# A minibinder against UPF0102 protein amb4503

Target sequence: MNSAPPSRAHQAAQRRGKVAEGLAALWLRLKGYGILAKGLKSGRGSGAGEVDLVARRGDLVAFVEVKSRATLDQAIESLTPFQRQRIERAAAAFLARRPELASCGVRFDMVLVAPWRLPRHIPDAWRID

Starting binder: MSKEEKRRRKIDRTARKMLYLYLEYNGPDDGKPLSKSEYDKYFAYYKEQVKIALDEYEKRLKR

A model of the two together, with the target as the first chain:
Amino acid sequence: MNSAPPSRAHQAAQRRGKVAEGLAALWLRLKGYGILAKGLKSGRGSGAGEVDLVARRGDLVAFVEVKSRATLDQAIESLTPFQRQRIERAAAAFLARRPELASCGVRFDMVLVAPWRLPRHIPDAWRID
Amino acid sequence: MSKEEKRRRKIDRTARKMLYLYLEYNGPDDGKPLSKSEYDKYFAYYKEQVKIALDEYEKRLKR
């Protein structure tokens, strides 16, 4: 069977994800963060890493996942251990290339975006133990 | 321009950016343009929320 072309719904979801990333970045800048990267990717296959935003405020670097969810409970449910590991791998790769950031603290955050609602920034959404 | 006026303009500019991004987020897939009253309501809401966020950030800086 031939594969179908990307649907209109799929393309709309990708566009919303990009706009949601922009909303999150704008919100974080209001809170004093500088945005160091957007759409960061590293590696391939099961070792691949990906994080939506990298933000810095003072001596803290936050690796931020942007979720298009209406509630915190829904966003937490969607943040699986597998997804956390992917974000952690992207964080490690990012920091490895930037020795000036080596002494910064590292935090993993989430930003929730939903239609018309204020972005909700959840600092320290999970920790690497 | 005074510090207070600069802050007010930042709040207005940021709220307009947010409203514009939410209009794009909802996009042509979701329907009609906003009426003037709907626009004014969302703009006022975003202005209030931006002000709250800046107040919280500024409180942290004073520690």

The site on amb4503 combined a helical surface, running from R15 to K31, with a loop containing P115, W116, R117 and L118. The 63-residue binder met it with two helices, the first lying against both regions and the second reaching the loop and the area around target L30.

All structures and outcomes here were computed, with each effect judged at the modelled interface rather than measured. Every mutation was made in the binder, and each mutant was compared with the parent sequence, the best design up to that point.

## 1. D30Y

Binder D30 lay in the loop between the helices, without lasting target contact. The D30Y mutant was predicted to bind about as well and was not kept. Tyrosine found no steady partner either, which probably explained the indifference.

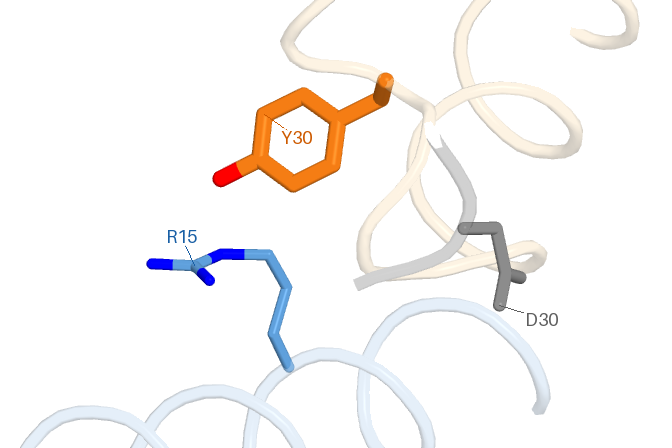
D30Y near target R15, with the old binder laid onto the new pose (old side chain gray, new orange, target residues blue). Throughout, dashed lines are the polar contacts of just the one model drawn; the text goes by what most predictions agree on, which may be fewer bonds.

## 2. N26Q and D30E

Both mutations added a methylene group, one to binder N26, which rested on target W116, and one to the unengaged D30. Together they seemed to diminish predicted affinity and were dropped. The mutant could not be placed reliably on the target, and neither change could be singled out.

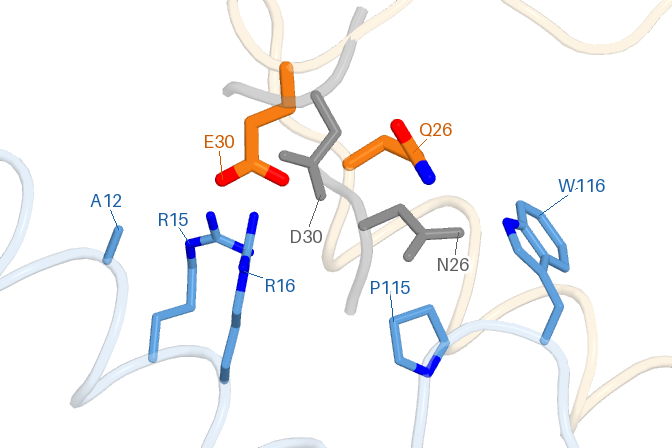
N26Q and D30E laid onto the parent's pose, near target R15, R16, P115 and W116.

## 3. D29E and Q49S

Binder D29 formed a salt bridge with target R15, while Q49, in the second helix, lay against target L118. With both mutations, the complex was predicted to be about as stable as before, and the parent sequence stayed. Glutamate only grazed target R8 and R15, and serine still reached L118. The salt bridge appeared dispensable.

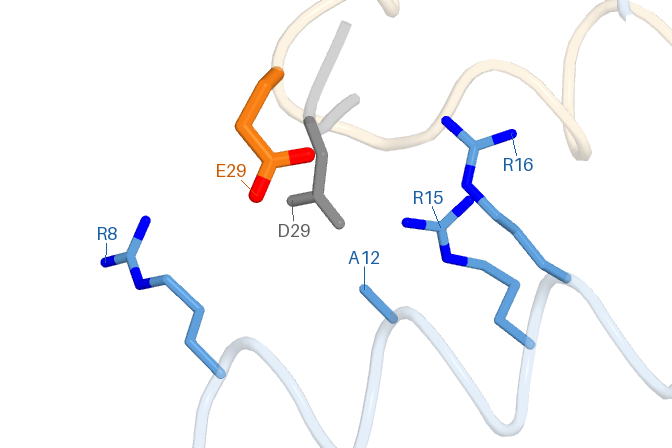
D29E with target R8, A12, R15 and R16.

## 4. Y22I and L34M

Binder Y22, in the first helix, touched target L23, P115, W116 and R117 and hydrogen-bonded to the R117 backbone. The binder's loop residue L34 brushed target W116. The mutant was predicted to bind about as well and was set aside. Isoleucine retained only target L23 and W116, methionine stayed peripheral, and binder E24 and Y46 also lost contacts. The remaining nonpolar packing may have sufficed.

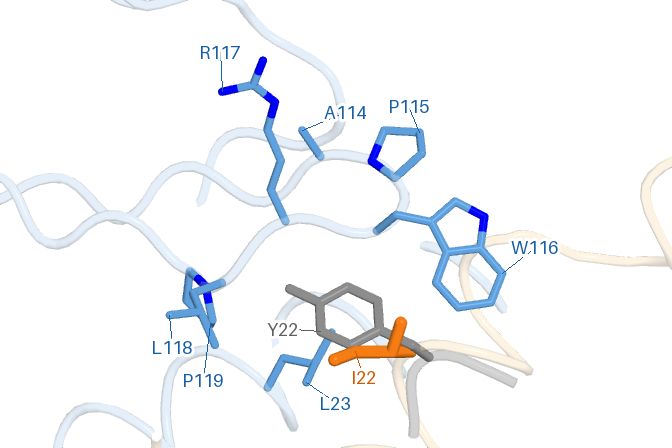
Y22I with target L23 and the loop from A114 to P119.

## 5. N26W

Binder N26, the neighbor of target W116, became tryptophan. This seemed to diminish predicted affinity and was discarded. No dependable pose emerged, but since the mutant carrying glutamine here had also fared worse, the position may have had little room for a larger side chain.

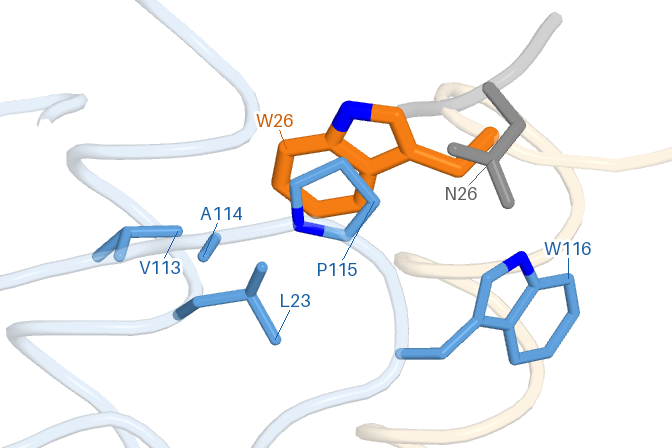
N26W with target L23 and V113 to W116.

## 6. L23I

Binder L23, in the first helix, lay against target W116. With isoleucine there, the complex was predicted to be more stable, and this mutant became the parent sequence. The partner was still W116, so the contacts did not explain the gain, though the different branching may have fitted the indole better.

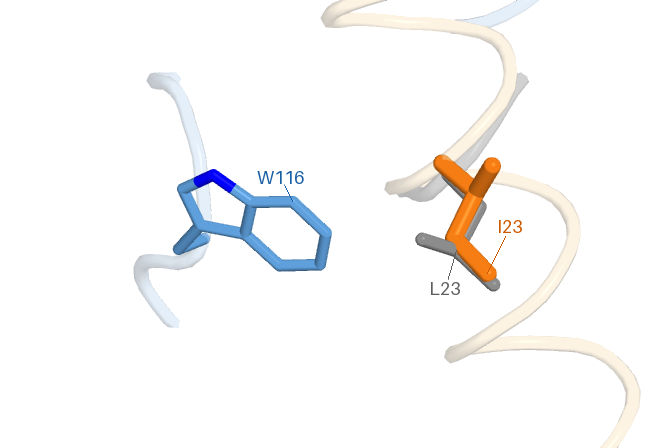
L23I beside target W116.

## 7. T14V and Y57R

Binder T14, in the first helix, touched target L26 and L30, while Y57, late in the second, lay over target K31 and G32. The mutant was predicted to bind better, and both mutations were kept.

Valine preserved threonine's partners, offering the leucines a methyl in place of a hydroxyl. The new arginine touched G32 and hydrogen-bonded to the backbone of target R29. Binder R60 also gained a hydrogen bond to the target K31 backbone and contact with target R57. Exposed carbonyls at the end of a helix suit such donors, but either mutation could have been responsible.

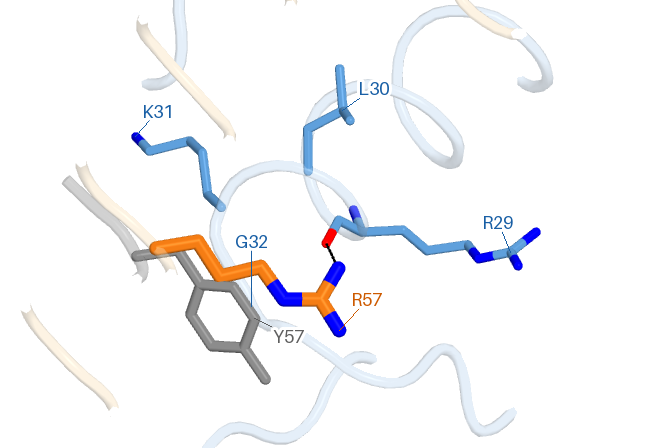
Y57R with target R29, L30, K31 and G32.

## 8. P28L and Q49N

Binder P28, near the end of the first helix, grazed target R15, and Q49 touched target L118. The pair seemed to enhance predicted affinity and was carried forward. Leucine reached target W116, asparagine retained L118, and binder N26 gained target P115. Added nonpolar packing or removal of a helical proline may have helped, although neither mutation was tested alone.

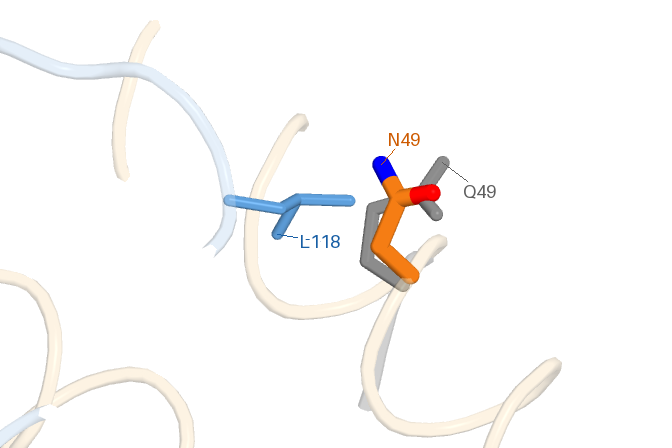
Q49N beside target L118.

## 9. Y25F

Binder Y25 sat among target R16, V19, A20, V113, A114 and P115, hydrogen-bonding to target S68. With phenylalanine, the complex was predicted to be about as stable, and tyrosine was retained. The ring kept most of its neighbors and touched S68 without bonding to it, suggesting that packing mattered more than the hydroxyl.

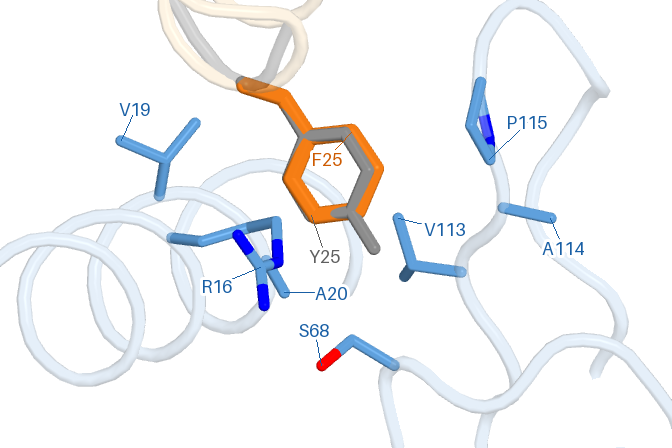
Y25F among target R16, V19, A20, S68 and V113 to P115.

## 10. E24L and Y46E

Binder E24 rested on target V19. Y46, in the second helix, touched target L118 and hydrogen-bonded to the target W116 backbone. The mutant was predicted to bind far worse and was rejected. Its position on the target was uncertain. A short, charged glutamate would poorly replace a ring beside leucine, but E24L may have contributed too.

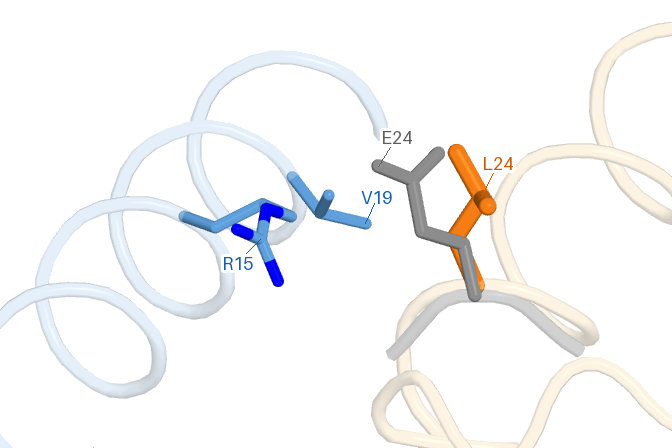
E24L with target R15 and V19.

## 11. V14L and M18Y

Binder V14 touched target L26 and L30, and M18, a turn along the helix, touched target L26 and W27. Enlarging both seemed to diminish predicted affinity, so the parent sequence stood.

Leucine only skimmed its partners. Tyrosine spread across target L23, L26, W27, L30 and L118 and hydrogen-bonded to the W27 backbone, while binder Y22 gained L118. Despite these contacts, the extra bulk may have disturbed the fit between the helices.

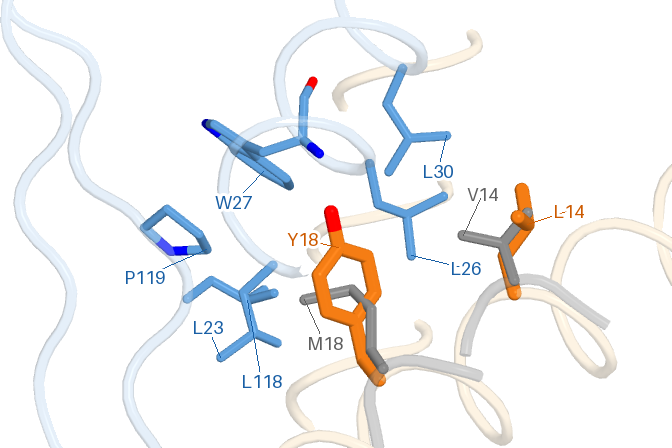
M18Y and V14L with target L23, L26, W27, L30, L118 and P119.

## 12. L21W and Y22R

Binder L21 lay on target V19 and L23, while Y22 linked target L23 to W116 and R117. With both replaced, the complex was predicted to be far less stable, and the mutant was abandoned. No trustworthy pose was obtained. Crowding by tryptophan, a charge on a largely nonpolar surface, or both could have been the cause.

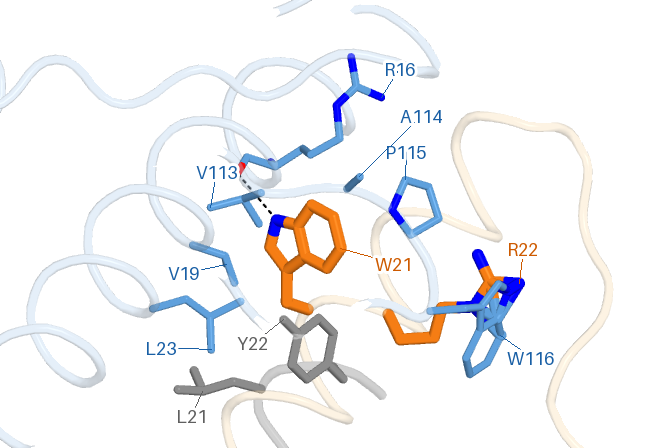
Y22R and L21W with target R16, V19, L23 and V113 to W116.

## 13. L54I and R57Q

In the second helix, binder L54 touched target L30. Binder R57 lay over target K31 and G32 and bonded to the target R29 backbone. The mutant was predicted to bind about as well and was not adopted. Both new residues kept the packing, and binder M18 gained target P119. The hydrogen bond disappeared, so it was apparently not essential.

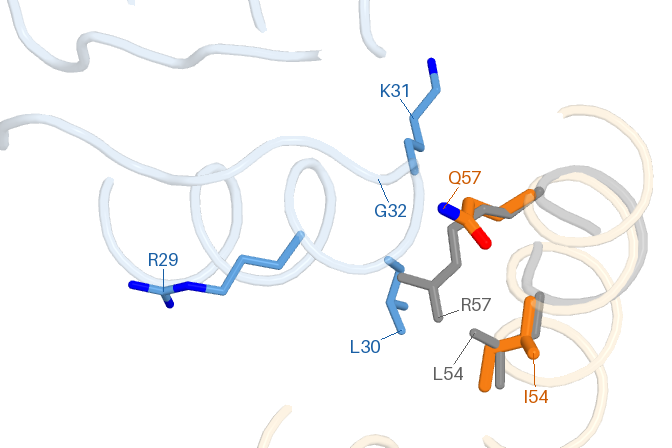
R57Q and L54I with target R29 to G32.

## 14. Y22N

Binder Y22, spanning target L23, W116 and R117, became asparagine. The mutation seemed to diminish predicted affinity and was dropped. Asparagine touched W116 and bonded to its backbone but lost L23 and R117. Neighboring contacts shifted, and binder Y46 lost its own bond to W116. Since isoleucine had been tolerated, this position probably needed nonpolar bulk more than hydrogen bonding.

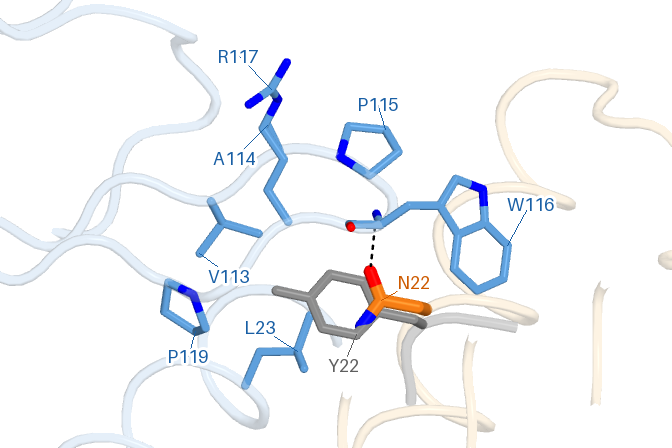
Y22N with target L23, V113 to R117 and P119.

## 15. M18L

Binder M18 lay against target L26 and W27. With leucine, the complex was predicted to be about as stable, and methionine stayed. Leucine kept only L26. Binder V14 and Y25 lost some packing while Y22 and A53 gained some, changes that may have balanced out.

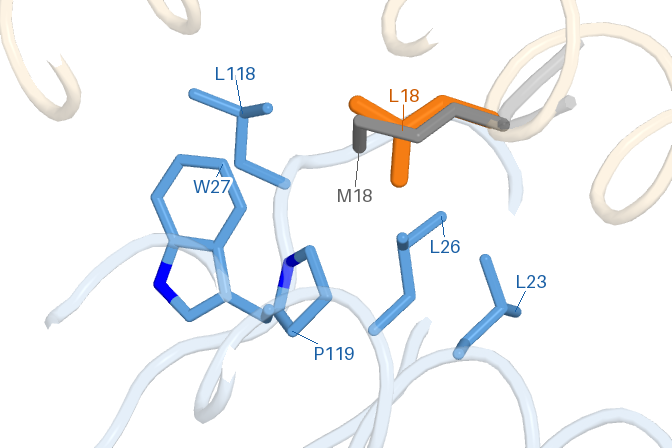
M18L with target L23, L26, W27, L118 and P119.

## 16. G27A

Binder G27, in the first helix, had no lasting target contact. The G27A mutant was predicted to bind better and became the parent sequence. Alanine also stayed clear of the target, but binder L28 now lay on target R15 and R16, and binder D29 formed a salt bridge with R16. Binder Y25 and N26 lost target A114 and P115, respectively. Alanine favors helices more than glycine does and may have steadied this turn.

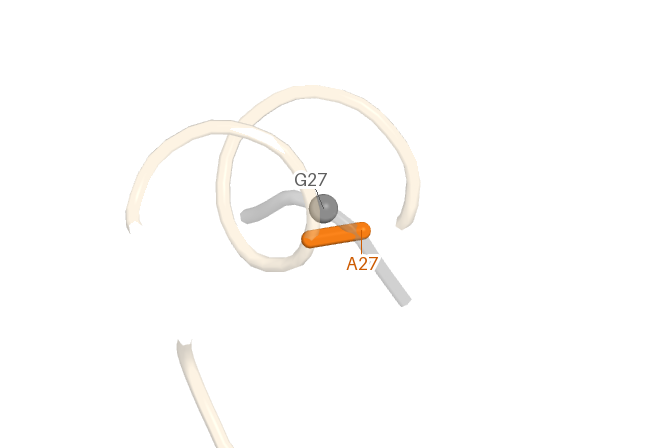
G27A, with no target residue close enough to be drawn.

## 17. D29G and A53V

Binder D29 was paired with target R16, while A53, in the second helix, only brushed target W27 and L30. The mutations seemed to enhance predicted affinity, and both were kept.

Glycine gave up the salt bridge, and valine settled against target W27, L30 and K31. Binder Y25 regained target A114, and binder R57 added a hydrogen bond to the target L30 backbone. Better filling of a nonpolar gap was a plausible reason, though glycine's flexibility at the helix end may also have mattered.

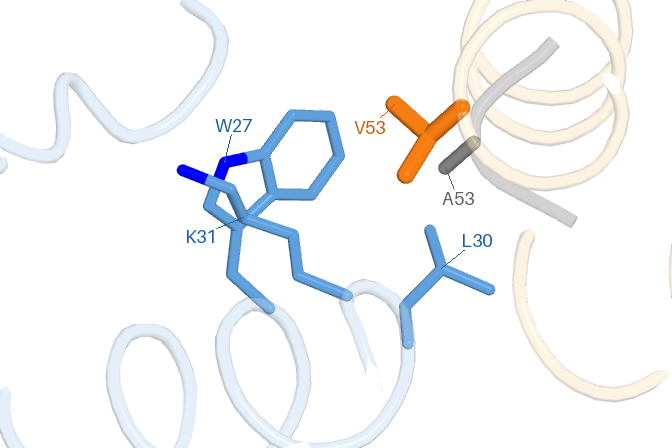
A53V with target W27, L30 and K31.

## What the predictions favored

The last mutant was the best overall, with a confidently modelled interface and far better predicted binding than the starting design. It carried T14V, L23I, G27A, P28L, D29G, Q49N, A53V and Y57R.

Final binder: MSKEEKRRRKIDRVARKMLYLYIEYNALGDGKPLSKSEYDKYFAYYKENVKIVLDEREKRLKR

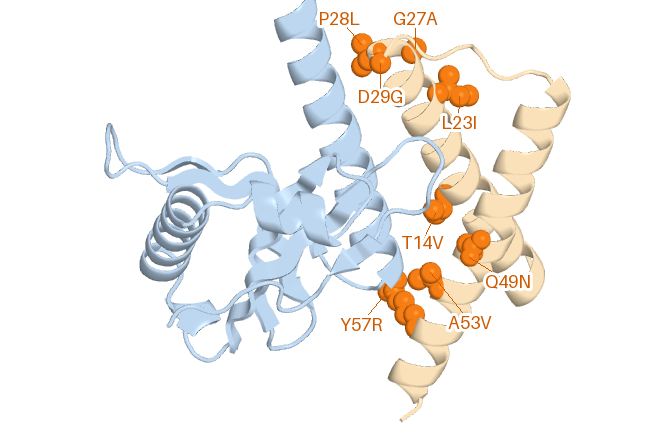
The final complex, with the target pale blue, the binder pale orange and side chains that differ from the start as orange spheres.

The predictions favored moderately sized nonpolar side chains along the target's helical surface: binder V14, M18, L21, V53 and L54 covered target V19, L23, L26, W27, L30 and K31. Binder position 25 accepted either aromatic ring tested, and position 22 suited tyrosine or isoleucine.

Around target W116 and L118, the favored arrangement was isoleucine at binder position 23, compact asparagine at 26 and tyrosine at 46. Alanine was preferred to glycine at binder position 27. The binder's R57 and R60 bonded to the target backbone at R29 to K31, although glutamine was tolerated at 57, and the salt bridge from binder position 29 was expendable.

The predictions argued against enlarging binder position 26 or placing a small polar residue at 22. Added bulk at 14, 18 and 21, charge at 22 and 46, and leucine at 24 also warranted caution, though these were tested only in pairs.